Scientist: Our nanobody covers a mostly helical surface, with a few adjoining loop residues, on a Fic family protein from Gammaproteobacteria.

The target sequence is MFPPPNELQSYLLNLKKTFLPCTYIRRENTLEAITIVHVELILIHPFREGNGRLSRLLADVMAVQAGFQPLDYESWTQHLEQYIAAIHAELNLNYEPMKYWVNEALKAN

The starting binder is EVQLVESGGGLVQPGRSLTLSCAASGFTFSFYAMGWYRQAPGKQRELVAAIIGDKTNYADSVKGRFTISRDNAKNSIYLQMNSLRPEDTALYYCAKAKRPLPLKFNPNAFDYWGQGTQVTVSS

Structure prediction before any mutation:
Amino acid sequence: MFPPPNELQSYLLNLKKTFLPCTYIRRENTLEAITIVHVELILIHPFREGNGRLSRLLADVMAVQAGFQPLDYESWTQHLEQYIAAIHAELNLNYEPMKYWVNEALKAN
Amino acid sequence: EVQLVESGGGLVQPGRSLTLSCAASGFTFSFYAMGWYRQAPGKQRELVAAIIGDKTNYADSVKGRFTISRDNAKNSIYLQMNSLRPEDTALYYCAKAKRPLPLKFNPNAFDYWGQGTQVTVSS
Repeated sequence: MFPPPNELQSYLLNLKKTFLPCTYIRRENTLEAITIVHVELILIHPFREGNGRLSRLLADVMAVQAGFQPLDYESWTQHLEQYIAAIHAELNLNYEPMKYWVNEALKAN
Repeated sequence: EVQLVESGGGLVQPGRSLTLSCAASGFTFSFYAMGWYRQAPGKQRELVAAIIGDKTNYADSVKGRFTISRDNAKNSIYLQMNSLRPEDTALYYCAKAKRPLPLKFNPNAFDYWGQGTQVTVSS
């Protein structure tokens, strides 16, 4: 169940305080932070539409904050079914599939 | 690997205070919610306090007496226990959540525990 509108603001603020700015020295920490924020924003589903685009935009901002180029999403488009399955795996607290796809998008760096 | 090491337990008189500490390693500490559980003899383990982002949550039995805090620079959480009662006697466990930002206080959200530190409140 997604949070009510007033709890949504608090949750998003906590997400920001926990993971931003994305200025981690180690690539592994950057990868983990982007993975968590990306999938959590999709699952929170704060807007009627555009959540996928927003979550990708934020991932790009985080990558740039950490000193990387924006993510390259070609592999997600080519493997859309597997990317969608990675979103659903987080419902069982399993971030590893999404971490794989974020890593693929971050490899251009 | 995840390691959680509790300390600070002991024997104290009713009405006194005690501070528990937990040192964590093996994961990116600041990303995960943390909590304190306790288990009294013959009872089920219960979630006593959790810190989720900068929000704190407490079991009703300890509200107003216990305070959880965290120090991300030291990879540590603490439990300040004031006005201790004999009913607080238990083995206290530090716990790491499966998920960094659970949407609600949920005892089943934790999947790693330390070995615990004994708190005994007796005359």

Numbering runs sequentially along each chain, without an antibody scheme. How are the candidates compared?

Colleague: Each is judged against the reference, meaning the best design so far. Structures and outcomes alike are computed predictions, with no lab measurement behind them.

Scientist: Does R99->L, in the binder's CDR3 loop, improve binding?

Colleague: No, it is a predicted regression. A positive side chain becomes a shorter, hydrophobic one, but neither version can be placed reliably on the target, so contacts offer no explanation.

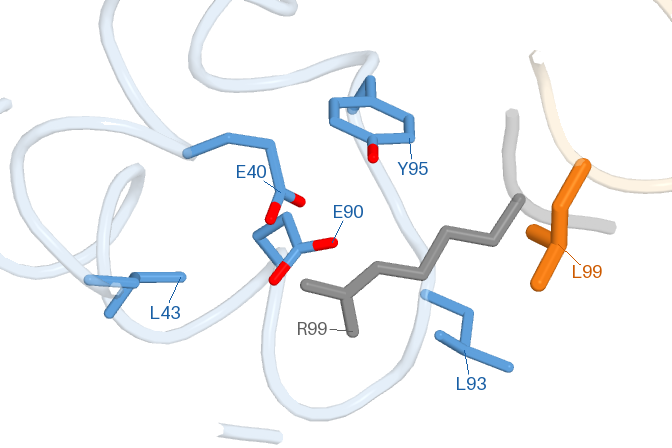
Binder swap R99->L is shown with the old side chain gray, the new one orange, and target residues E40, L43, E90, L93 and Y95 blue. Dashes in these pictures mark polar contacts in a single prediction; the text follows the consensus of the predictions, so the two can differ.

Scientist: Would F31->I/K55->R, in CDR1 and CDR2 respectively, help or hurt?

Colleague: Hurt, according to the prediction. One swap removes an aromatic ring and the other keeps a positive charge. Their effects can't be separated here, and the binding geometry remains uncertain. The start is still the reference.

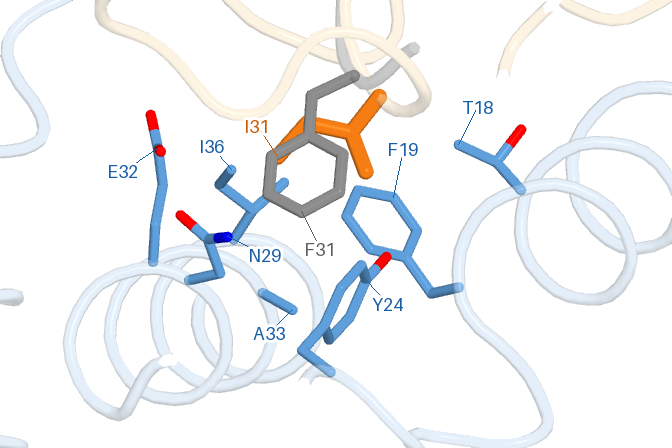
Binder swap F31->I is shown with target residues including F19, Y24, E32 and A33.

Scientist: How would you classify G53->A in CDR2: affinity-enhancing, affinity-reducing or neutral?

Colleague: Strongly affinity-enhancing, as modelled, and it becomes the reference. The previously uncertain complex now has a defined arrangement, with binder A53 resting against target N14. Alanine adds a methyl group and restricts the backbone more than glycine, so it may both supply packing and steady the loop.

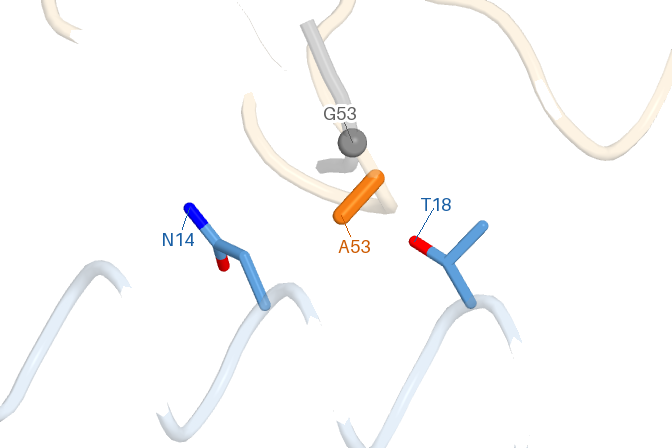
Binder swap G53->A is shown with target N14 and T18.

Scientist: Give me a verdict on L101->I in CDR3: tighter, looser or the same?

Colleague: Tighter in the prediction, so it carries forward. Leucine contacts target Y11, N14 and L15. Isoleucine keeps those and adds target T18, while binder I52 now meets target N14. Branching closer to the backbone probably suits this helix face better.

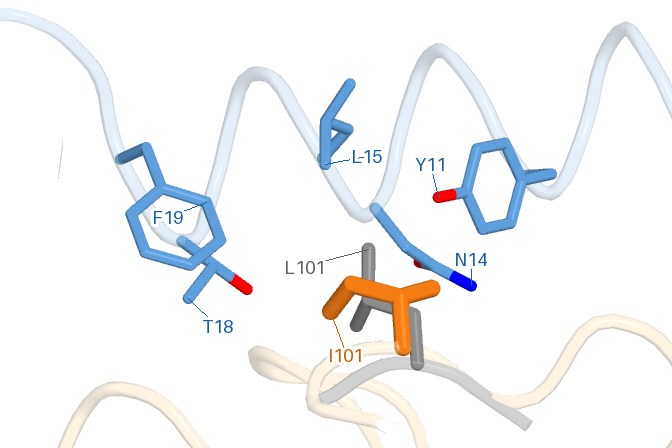
Binder swap L101->I is shown with target Y11, N14, L15, T18 and F19.

Scientist: If P100->L went into CDR3, would the complex be more or less stable?

Colleague: Much less stable, by prediction. Proline nestles against target F19, I36 and Y95. Leucine instead lies against target L15 and F19, with a backbone hydrogen bond to Y95. CDR1 gains contacts with target I36 and E32, but binder A53 loses target N14 and binder I101 loses target T18. Proline's rigid ring may hold the loop in a shape its neighbours depend on.

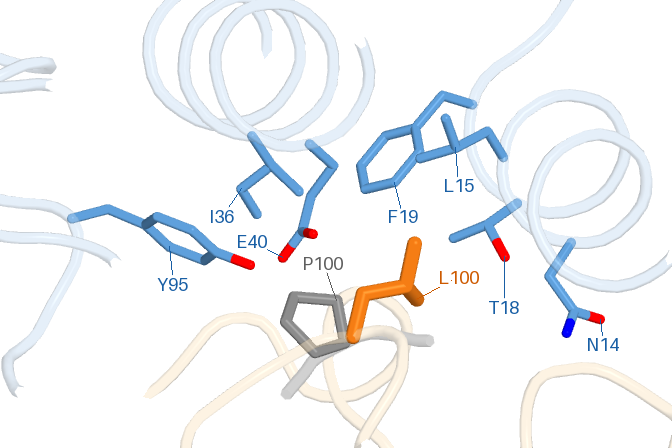
Binder swap P100->L is shown with target residues including L15, F19, I36 and Y95.

Scientist: Can you tell me how binding shifts, if at all, with P102->T in the same loop?

Colleague: Predicted binding shifts sharply downward. Proline only grazes target Y11, and threonine only grazes target N14, while binder I52 loses its contact with that asparagine. Direct contacts explain little, so this proline may also be shaping the loop.

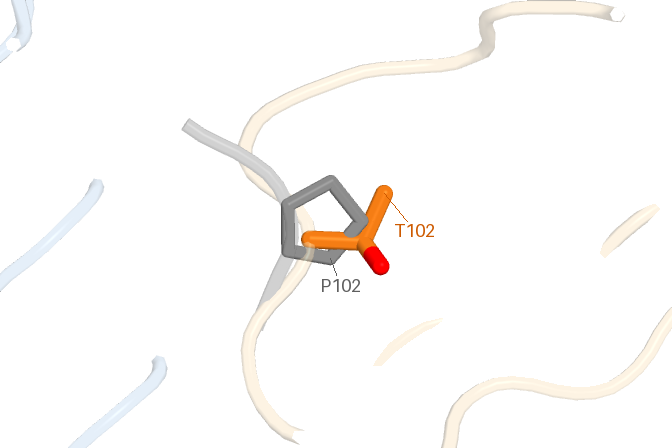
Binder swap P102->T is shown with no target residue close enough to draw.

Scientist: Is Y32->H in CDR1 an improvement?

Colleague: No, predicted binding is neither better nor worse. Either ring just brushes target E32, which suggests little is at stake in this exchange. The reference keeps tyrosine.

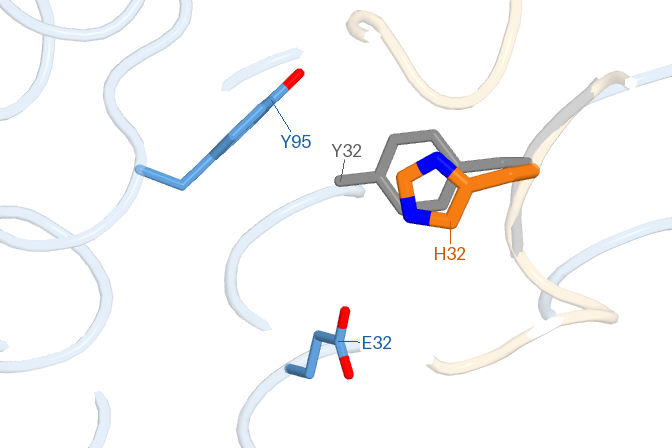
Binder swap Y32->H is shown with target E32 and Y95.

Scientist: Would D54->W/K98->H, in CDR2 and CDR3, help or hurt the interaction?

Colleague: It is expected to hurt badly. Binder D54 forms a salt bridge with target K17, whereas tryptophan lies against target L13 and K17 without pairing charges. Binder K98 skims target L93, whereas histidine contacts target L93 and Y95 and hydrogen-bonds to E90 and the L93 backbone. Further contacts appear elsewhere, but binder A53 and I101 lose target N14 and T18, respectively. The lost salt bridge may matter, though neither swap can be blamed alone.

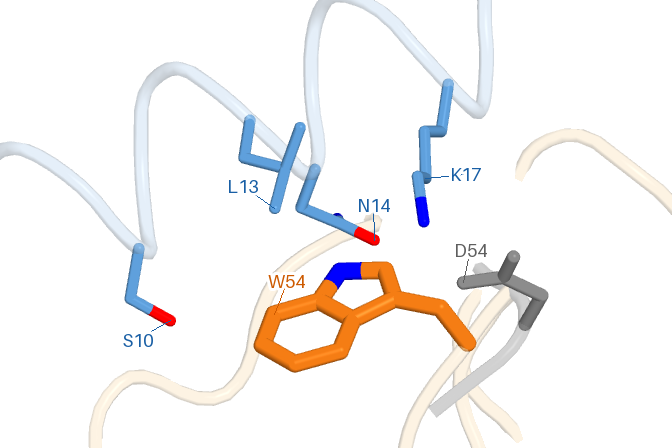
Binder swap D54->W is shown with target S10, L13, N14 and K17.

Scientist: Is F31->L in CDR1 affinity-enhancing, affinity-reducing or neutral?

Colleague: Severely affinity-reducing, as computed. In the reference, binder F31 sits among target F19, Y24, E32 and A33. With leucine, the binder has no dependable placement. Leucine is hydrophobic too, so the size and flatness of the ring probably matter beside those target aromatics.

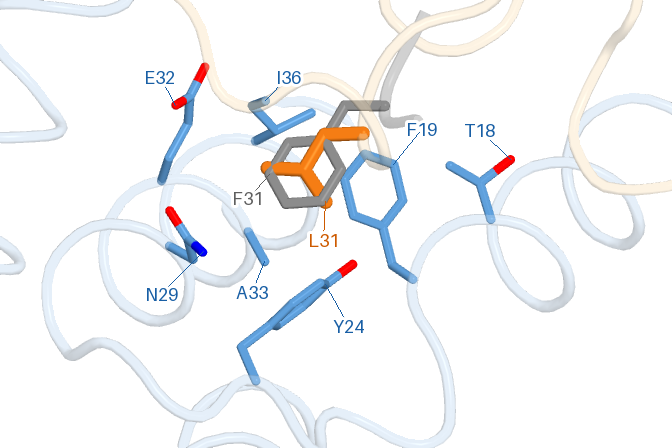
Binder swap F31->L is shown with target residues including F19, Y24, E32 and A33.

Scientist: What is the verdict on R99->K in CDR3: tighter, looser or the same?

Colleague: About the same in the prediction. Lysine, like arginine, forms salt bridges with target E40 and E90 and leans on target L93. Either long, positive side chain seems to serve this acidic pair. Arginine stays in the reference.

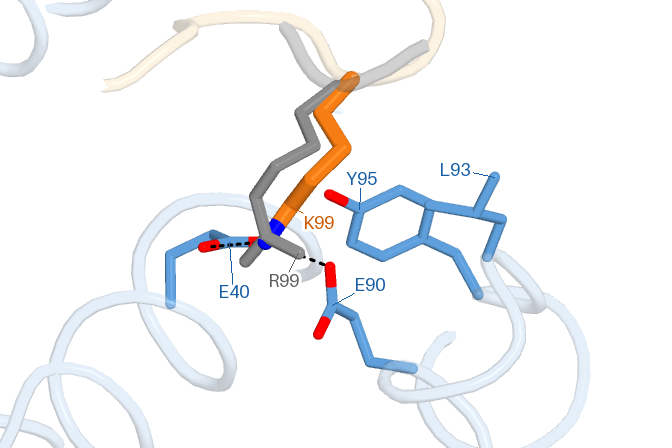
Binder swap R99->K is shown with target E40, E90, L93 and Y95.

Scientist: With I101->M in CDR3, would the complex be more or less stable?

Colleague: The modelled complex is far less stable. Methionine reaches the same target residues, Y11, N14, L15 and T18, although binder I52 loses target N14. That small change hardly explains so large a drop. A flexible, unbranched chain may fit less snugly than isoleucine and cost more to hold still.

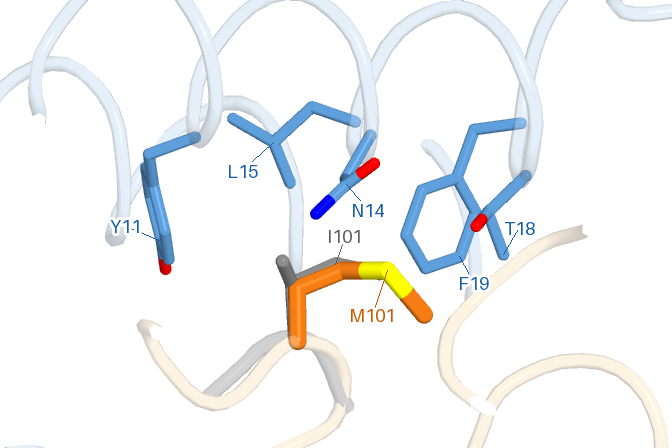
Binder swap I101->M is shown with target Y11, N14, L15, T18 and F19.

Scientist: How does binding shift, if at all, with F31->I by itself?

Colleague: It shifts steeply downward in the prediction. Phenylalanine's seat against target F19, Y24, E32 and A33 gives way to an uncertain arrangement of the complex. Isoleucine and leucine fare alike, which strengthens the inference that this patch favors an aromatic ring.

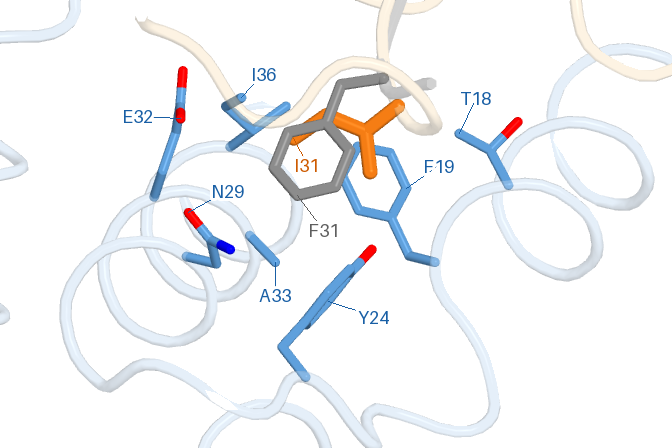
Binder swap F31->I is shown with target T18, F19, Y24, N29, E32, A33 and I36.

Scientist: Does L103->Y/N106->D, both in CDR3, represent an improvement?

Colleague: Yes, a predicted improvement, and both swaps enter the reference. Binder L103 contacts target P3 and Y11, and tyrosine extends that reach to target F2. Binder position 106 makes no lasting target contact before or after. Added aromatic packing is a plausible reason, but the new negative charge could contribute, and no candidate separates the two.

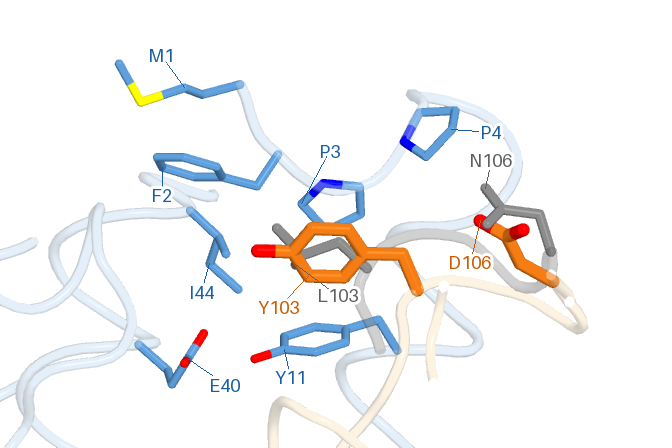
Binder swaps L103->Y/N106->D are shown with target residues including F2, P3 and Y11.

Scientist: Would R99->M in CDR3 help or hurt?

Colleague: Hurt considerably, as modelled. Methionine keeps contact with target L93 and adds target M1, but the salt bridges to target E40 and E90 disappear. Binder Y32 and Y103 gain contacts, while binder I52 loses target N14. Since lysine is tolerated and both leucine and methionine fall behind, positive charge is probably what counts.

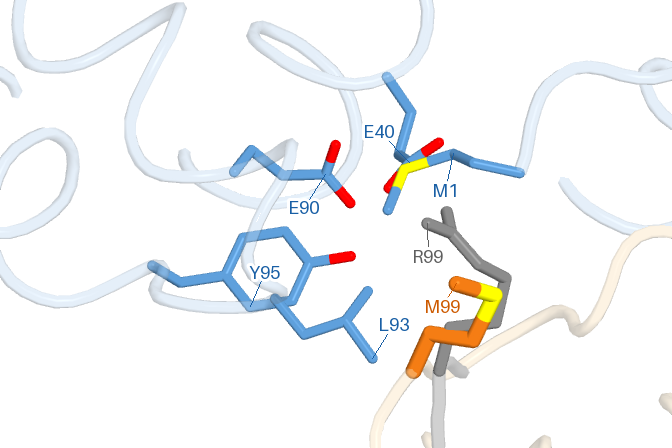
Binder swap R99->M is shown with target M1, E40, E90, L93 and Y95.

Scientist: Classify D54->E/Y103->I, in CDR2 and CDR3: does it enhance affinity, reduce it or leave it alone?

Colleague: It reduces predicted affinity. The longer glutamate keeps the charge but loses the salt bridge, hardly meeting target K17. Isoleucine retains target F2 and P3 but trades Y11 for M1. Binder A53 moves from target N14 to K17, and binder I101 loses target T18. Either swap, or both, could be responsible.

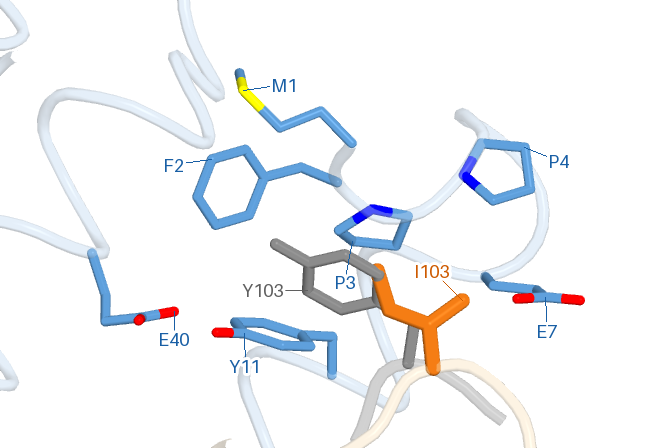
Binder swap Y103->I is shown with target residues including M1, F2, P3 and Y11.

Scientist: Your verdict on I101->W in CDR3: tighter, looser or the same?

Colleague: Much looser, by prediction. Tryptophan keeps isoleucine's partners and adds target F19, and CDR1 gains hydrogen bonds to target N29 and E32. However, binder I52 and A53 lose their packing against target N14, as does binder D54 against target K17. The bulky ring may lever CDR2 away from the helix.

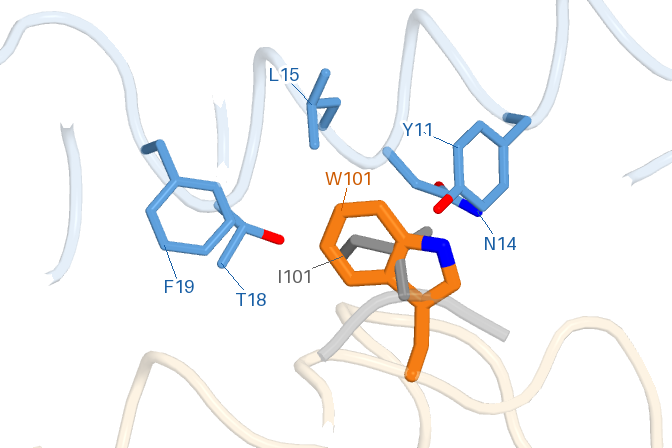
Binder swap I101->W is shown with target Y11, N14, L15, T18 and F19.

Scientist: Which candidate ranks best overall?

Colleague: The one carrying G53->A/L101->I/L103->Y/N106->D. It ranks far above the start, and its interface is predicted with confidence.

Its sequence is EVQLVESGGGLVQPGRSLTLSCAASGFTFSFYAMGWYRQAPGKQRELVAAIIADKTNYADSVKGRFTISRDNAKNSIYLQMNSLRPEDTALYYCAKAKRPIPYKFDPNAFDYWGQGTQVTVSS

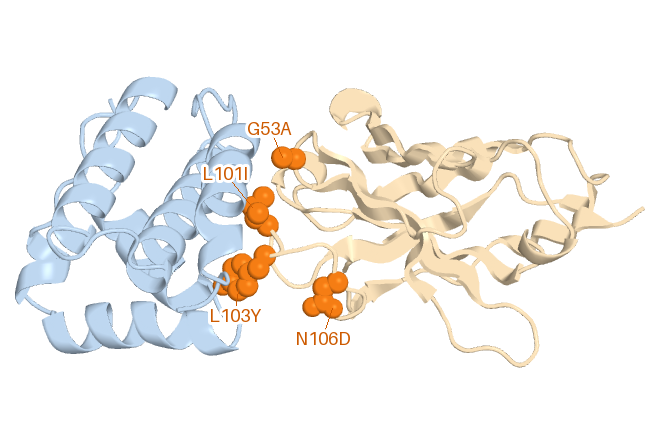
The whole final complex is shown with the target pale blue, the binder pale orange, and side chains that differ from the start as orange spheres.

Scientist: What does this target want from a binder?

Colleague: The predictions favor closely fitted packing supported by charge pairs. In CDR1, that means phenylalanine at 31, against target F19, Y24, N29, E32 and A33. Binder T28 also hydrogen-bonds to target E32, though no swap tests it. In CDR2, they favor alanine at 53, which joins binder I52 against target N14. Aspartate at 54 pairs with target K17, but its importance is inferred only from combined swaps.

In CDR3, they favor arginine or lysine at 99 for target E40 and E90, prolines at 100 and 102, and isoleucine at 101 against target Y11, N14, L15 and T18. Tyrosine at 103 covers target F2, P3 and Y11, with the caveat that it arrives together with binder D106.

They disfavor replacing the binder's ring at 31 with an aliphatic chain, removing the charge at 99, giving up either proline, or putting a more flexible or bulkier side chain at 101. Extra contacts alone are a poor guide: several candidates gain some while CDR2 loses contact with target N14, and all of those are predicted to bind more weakly.